# Mutating a nanobody against a stress-response A/B barrel protein

The target was a stress-response A/B barrel domain-containing protein from Sordariomycetes.

Target sequence: MSSRLIHRVTMFKVQGADNQAQLLAAYDKLAKEQKRHGKPYIAYLCAGRSNREDPRNKGYTLVAHTKFRTMEDMRFYDNECEAHQELKALVKGLGVEAPLTVYFDGTPIVDLTHA

Starting nanobody, numbered sequentially along the chain: QVQLQESGGGLVQAGGSLRLSCAASERIENFYTMGWFRQGPGKEREFAAAIFRRLGITYYADSVKGRFTISRDNDKNTVYLQMNSLKPDDTAVYYCAANKKLYAFSSEFAPKIDYWGQGTQVTVSS

Predicted complex (target, then binder):
Amino acid sequence: MSSRLIHRVTMFKVQGADNQAQLLAAYDKLAKEQKRHGKPYIAYLCAGRSNREDPRNKGYTLVAHTKFRTMEDMRFYDNECEAHQELKALVKGLGVEAPLTVYFDGTPIVDLTHA
Amino acid sequence: QVQLQESGGGLVQAGGSLRLSCAASERIENFYTMGWFRQGPGKEREFAAAIFRRLGITYYADSVKGRFTISRDNDKNTVYLQMNSLKPDDTAVYYCAANKKLYAFSSEFAPKIDYWGQGTQVTVSS
Repeated sequence: MSSRLIHRVTMFKVQGADNQAQLLAAYDKLAKEQKRHGKPYIAYLCAGRSNREDPRNKGYTLVAHTKFRTMEDMRFYDNECEAHQELKALVKGLGVEAPLTVYFDGTPIVDLTHA
Repeated sequence: QVQLQESGGGLVQAGGSLRLSCAASERIENFYTMGWFRQGPGKEREFAAAIFRRLGITYYADSVKGRFTISRDNDKNTVYLQMNSLKPDDTAVYYCAANKKLYAFSSEFAPKIDYWGQGTQVTVSS
């Protein structure tokens, strides 16, 4: 049975290269420590700095893209995942106000990364 | 009953260093967050430093960032505060704090500390 993933993109206005590096390091740790019922549950995680020269970035400096197999996993990410709660506390401590978060479900239309 | 016991306070000259310790009566992995607050003469108790258990992220008040380092030793059930480049304004009673619920350490959440130590005096002379 083919399943659709829930895509989630969170964008941050994190100022300063050192703060951005700290948040990226926190995402690396999140990837290693995220668990639900003792097992990794985030199907995909990628984080990176936005390109500063793109005039369309609207001040967003760092982006995280996650994918979840179910809405239940994404709700766990938001409400119960200890590693994610620590990352959110870091974000608040860096002075980043409400980040922009969107999510959608979808199937890759084109995926050449495994060719 | 959770008990937090601070040690390592004392008198030190400006520019000097001290290391504070906080020994917990249970495993420190049982706390989501451990940290340090301080209360200077005539001031309210204020946040200084924290460490989160899962990712080990550390967080500091602006007034101590770059000079203080929080760390932990799970085998000894102890959290440390290394204080370098001390200033007279760092004079305070330093309190160990711990939470069994995950809260961000910000001014909006500081009143929700679950457990406090009795405090240890740090005095920095000029």

All structures and binding effects here were computed, and only experiments could confirm them.

## F52R

Binder F52, in CDR2, packed against target E86 and A89. With arginine in its place, the design ranked worse than its parent, the starting nanobody. The complex could not be modelled with confidence. A flexible, charged side chain probably covered the small A89 less well than a flat ring.

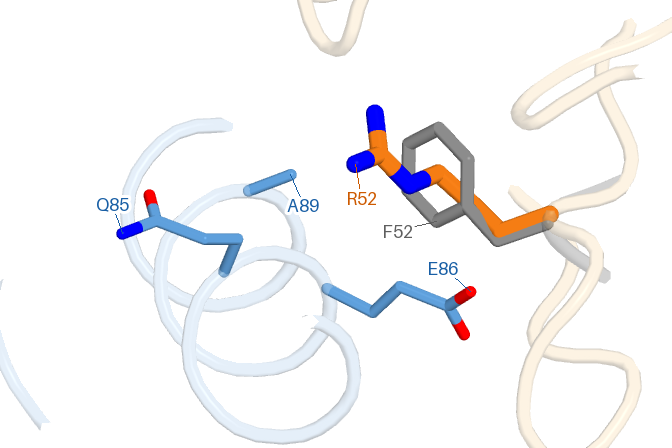
F52R overlaid on the parent's pose near target Q85, E86 and A89, with the old side chain gray, the new one orange and target residues blue. In every panel, a dashed line is a polar contact in that particular model; the text goes by what most predictions agree on, which may be fewer bonds.

## L55I/Y59W

In CDR2, L55 touched target K29, E33, A83 and E86, with a backbone hydrogen bond to E86, while Y59 lay against target G93. Together the mutations reduced predicted binding. No reliable pose emerged, so either the earlier branching of isoleucine or the bulk of tryptophan could have been responsible.

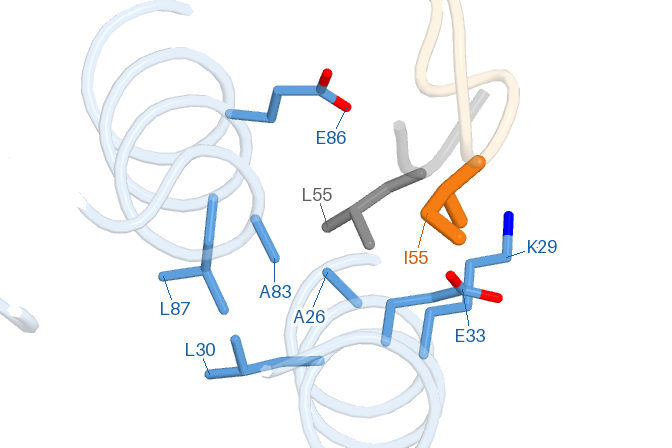
L55I overlaid on the parent's pose among target K29, E33, A83 and E86.

## R54E

R54, also in CDR2, packed against target E33, E82 and A83, formed a salt bridge with E82 and made a backbone hydrogen bond with E86. The predicted effect of glutamate was negative. Its pose was uncertain, but a negative charge would probably be repelled by this cluster of target glutamates.

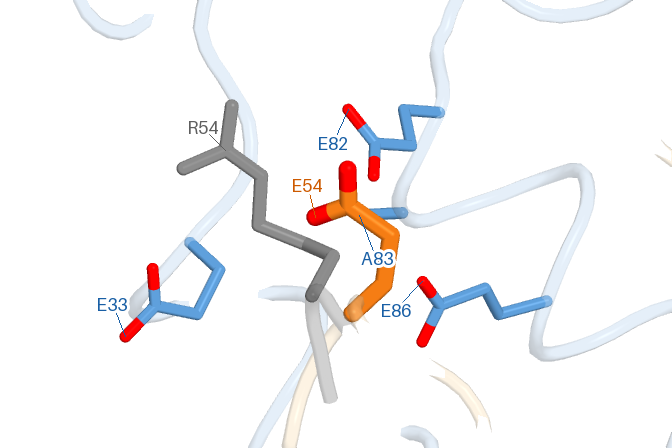
R54E overlaid on the parent's pose beside target E33, E82, A83 and E86.

## R54P

Proline replaced the same arginine, the salt-bridge partner of target E82. This design ranked worse and had no dependable pose. Proline restricts the backbone and lacks an amide hydrogen, so it may have disturbed the loop's hydrogen bonding with target E86.

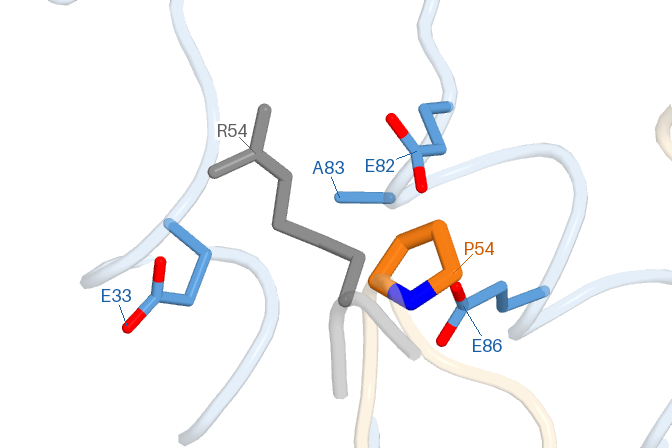
R54P overlaid on the parent's pose beside target E33, E82, A83 and E86.

## R54F/I57L

Here R54, with its salt bridge to target E82, became phenylalanine, and CDR2 residue I57, which touched target L90, became leucine. Predicted binding was greatly improved, and this design became the parent.

F54 packed against target E82 and A83 and kept the backbone hydrogen bond with E86. L57 reached target A26, K29, E86 and L90, and both it and binder G56 gained backbone hydrogen bonds with E86. Binder T58 formed one with target Q22, and framework K65 hydrogen-bonded to target N19. Meanwhile, binder Y32 loosened from target E82, and binder R53 lost its backbone bond with E86.

Broader hydrophobic packing against the target helices probably contributed, though neither mutation could be credited alone. A positive charge at position 54 was evidently dispensable in this pair.

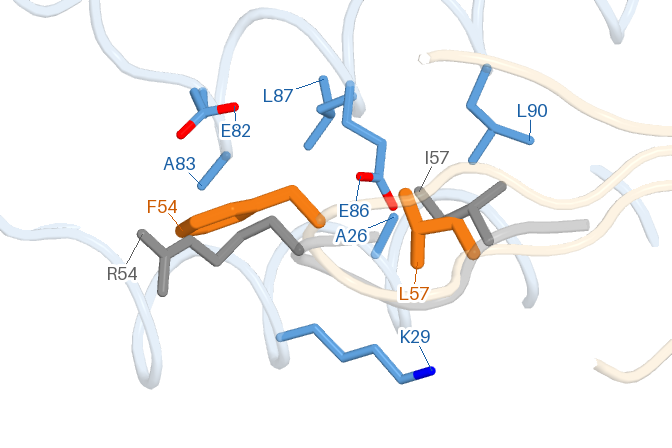
R54F/I57L with target A26, K29, E82, A83, E86 and L90.

## Y32I/G56D

Y32, in CDR1, only grazed target E82, and G56 made a backbone hydrogen bond with target E86. The double mutant ranked far worse, and its position on the target was unresolved. Aspartate may have strained the loop or repelled E86, but the loss of the tyrosine could also have mattered.

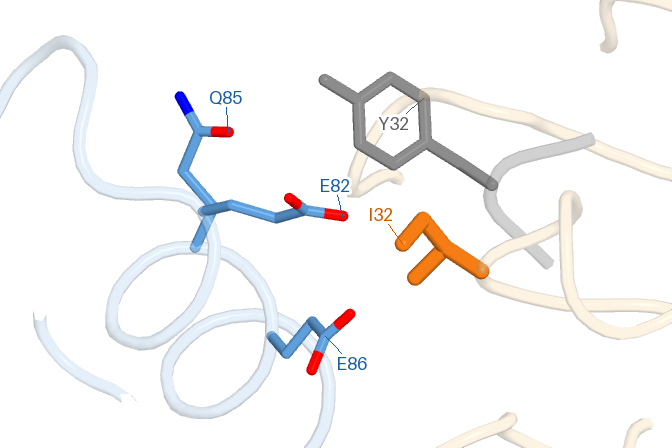
Y32I near target E82, Q85 and E86.

## L102T

In CDR3, L102 rested against target Q85 and A89. Threonine left predicted binding essentially unchanged, and the parent was kept. T102 made no stable contact, and binder A104 left target K92. However, binder Y103 now hydrogen-bonded to target E82 and packed against Q85 and E86, perhaps offsetting those losses.

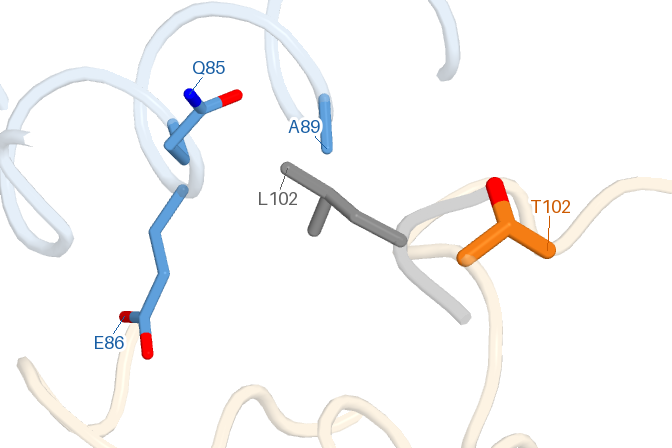
L102T beside target Q85, E86 and A89.

## L57M

L57 packed against target A26, K29, E86 and L90. With methionine, the design ranked worse. M57 kept the backbone hydrogen bond with E86 but traded packing on that residue for contact with target Q22. The more flexible chain may have fitted this patch less snugly.

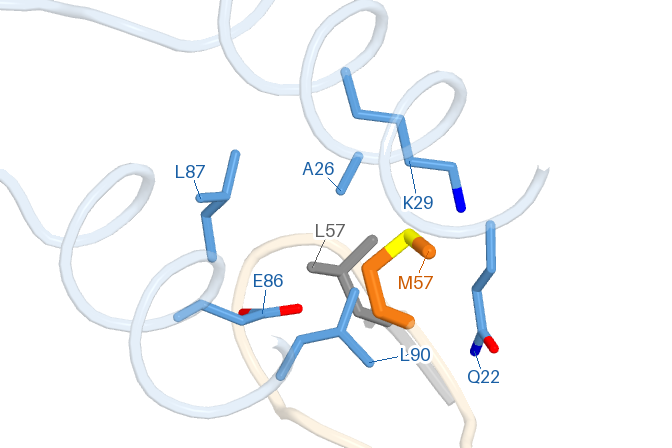
L57M among target Q22, A26, K29, E86 and L90.

## R53M

CDR2 residue R53 formed a salt bridge with target E82. Replacing it with methionine had a negative predicted effect. M53 merely brushed target E86, suggesting that a long neutral chain could not replace the charge pairing.

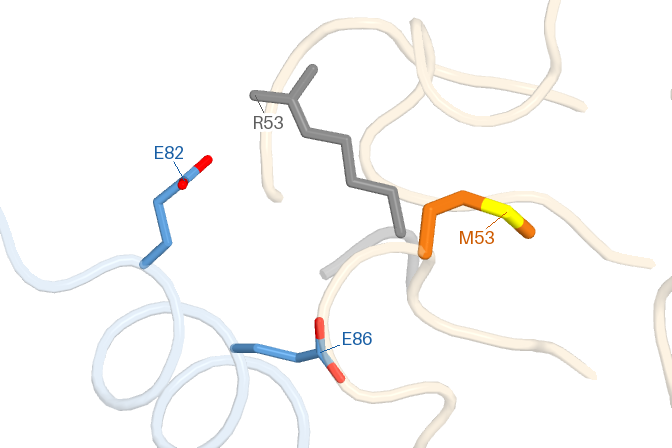
R53M near target E82 and E86.

## Y103Q

In the parent, CDR3 residue Y103 had no lasting contact with the target. The glutamine design ranked better and became the new parent. Q103 had no lasting contact either, so the interface contacts did not explain the gain.

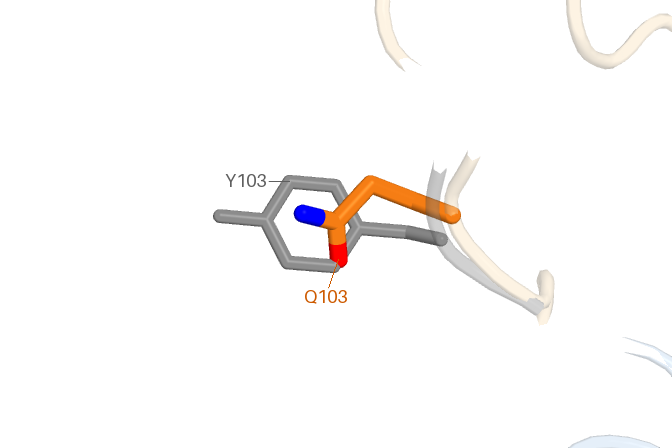
Y103Q, with no target residue close enough to be drawn.

## R53M with Q103 present

R53, still paired with target E82, was changed to methionine in the new parent. Predicted binding was sharply reduced. Again the salt bridge gave way to a marginal contact with target E86, strengthening the inference that this charge mattered.

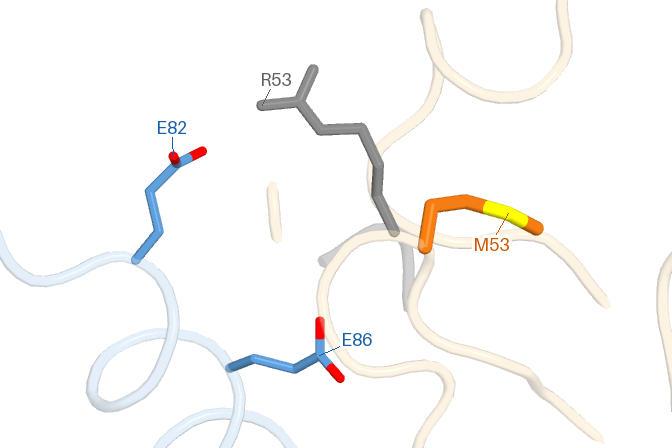
R53M in the Q103 parent, near target E82 and E86.

## L102T with Q103 present

L102 still touched target Q85 and A89 when threonine was introduced again. This time the predicted effect was positive, and the mutation was carried forward.

T102 packed against target Q85 and E86, and binder A104 gained contact with target A89. Backbone hydrogen bonds shifted too: binder R53 gained one with target E86 and binder L55 one with target K29, while binder G56 and L57 lost theirs with E86. The smaller side chain may have let the loops settle differently. The same mutation had been neutral beside Y103, so its value appeared to depend on its neighbor.

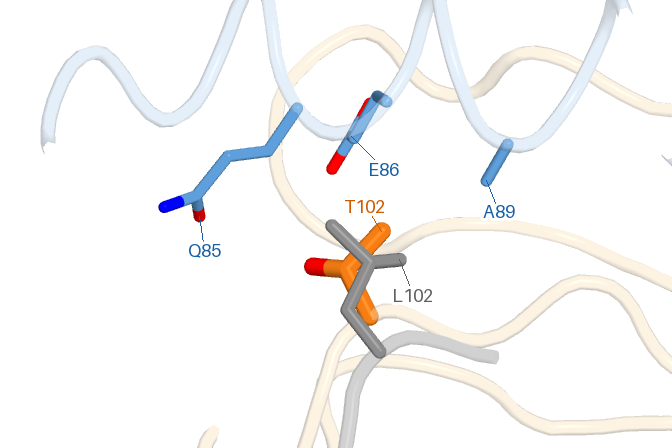
L102T in the Q103 parent, beside target Q85, E86 and A89.

## L55V

L55 packed against target K29, E33 and A83 and made backbone hydrogen bonds with K29 and E86. The valine design ranked far worse.

V55 retained those bonds but no longer packed against K29, which binder L57 now touched. Binder Y32 and T102 lost contact with target E82 and Q85, respectively. The backbone bond with target Q22 passed from binder T58 to Y60, and binder K65 met target D18. A shorter side chain that branches close to the backbone probably filled the site poorly and shifted the interface.

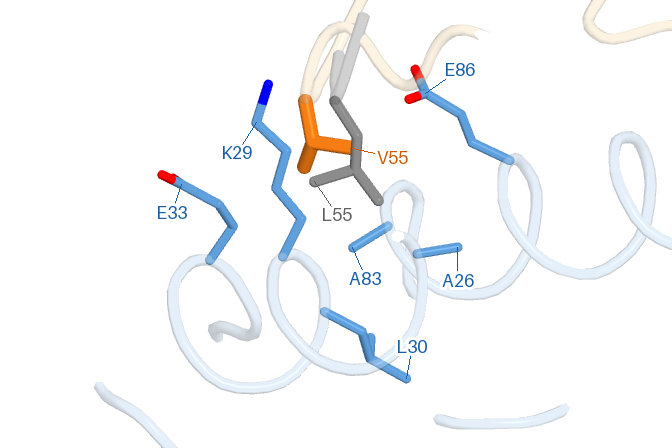
L55V among target K29, E33, A83 and E86.

## Y59D

Y59 covered target L90 and G93. Aspartate had a strongly negative predicted effect, and no trustworthy pose was found. Glycine leaves an open patch on a helix, which a ring can probably cover much better than a short, charged side chain.

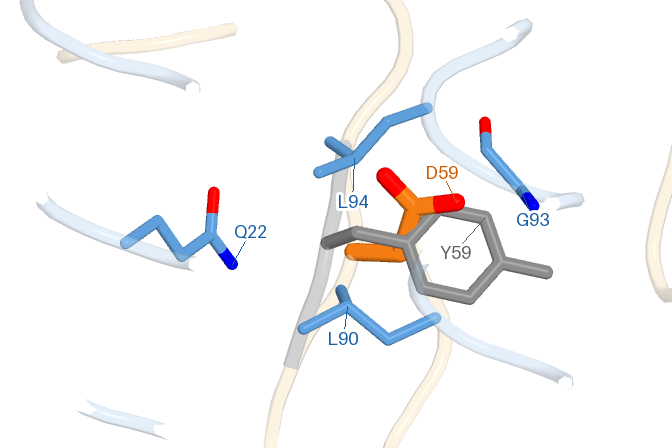
Y59D overlaid on the parent's pose near target Q22, L90, G93 and L94.

## Y32L/L57F

Y32 touched target E82, and L57 packed against target A26, E86 and L90. Predicted binding was reduced by the pair. L32 made no persistent contact, whereas F57 additionally reached target K29 and L87, and binder F54 gained packing on E86. Those added contacts were not enough: the ring may have crowded the site, or losing Y32 may have outweighed them.

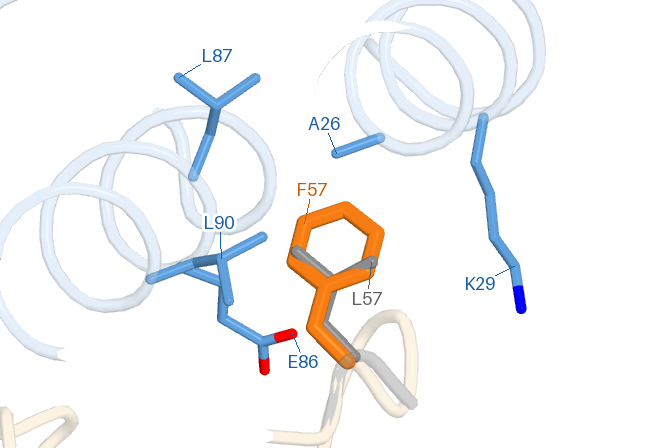
L57F among target A26, K29, E86, L87 and L90.

## L55I/T102A

L55 lay against target K29, E33 and A83, and T102 against target Q85 and E86. This design ranked far worse.

I55 packed against K29 and E86 but lost E33, A83 and the backbone bond with K29, while A102 had no stable contact. Binder F54 shifted from target A83 to E86, and the salt bridge between binder R53 and target E82 disappeared. As with valine, early branching at position 55 may have displaced CDR2, although alanine's share could not be separated.

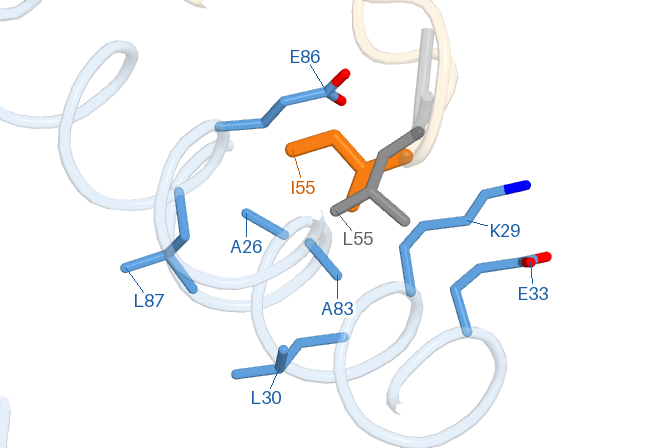
L55I among target K29, E33, A83 and E86.

## The final design

The best design carried R54F/I57L/L102T/Y103Q. It ranked far better than the starting nanobody, and its interface was predicted with confidence.

Final sequence: QVQLQESGGGLVQAGGSLRLSCAASERIENFYTMGWFRQGPGKEREFAAAIFRFLGLTYYADSVKGRFTISRDNDKNTVYLQMNSLKPDDTAVYYCAANKKTQAFSSEFAPKIDYWGQGTQVTVSS

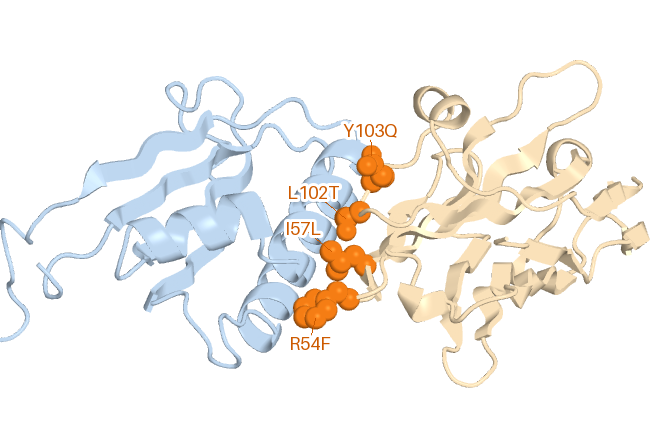
The final complex, with the target pale blue, the binder pale orange and the side chains that differ from the start as orange spheres.

## What this target wants from a binder

The predictions favored an interface carried mainly by CDR2, combining hydrophobic packing with a salt bridge from binder R53 to target E82. Aromatic side chains suited binder F52 over target E86, A89 and L90, F54 over E82 and A83, and Y59 over L90 and G93. Leucine was preferred at binder position 55, against target K29, E33 and A83, and at 57, against A26, E86 and L90. Backbone hydrogen bonds tied binder residues 53 to 55 to target E86.

At the edges, binder Y32 touched target E82, while T58 and K65 bonded to target Q22 and N19. In CDR3, the predictions favored a small, polar T102 against target Q85 and E86 when paired with Q103, leaving binder A104 against target A89 and K92.

They disfavored methionine at binder positions 53 and 57, arginine at 52, glutamate or proline at 54, aspartate at 59 and β-branched residues at 55. Evidence against isoleucine at 55, aspartate at 56, phenylalanine at 57, tryptophan at 59, alanine at 102 and replacing Y32 came only from double mutants and was less certain.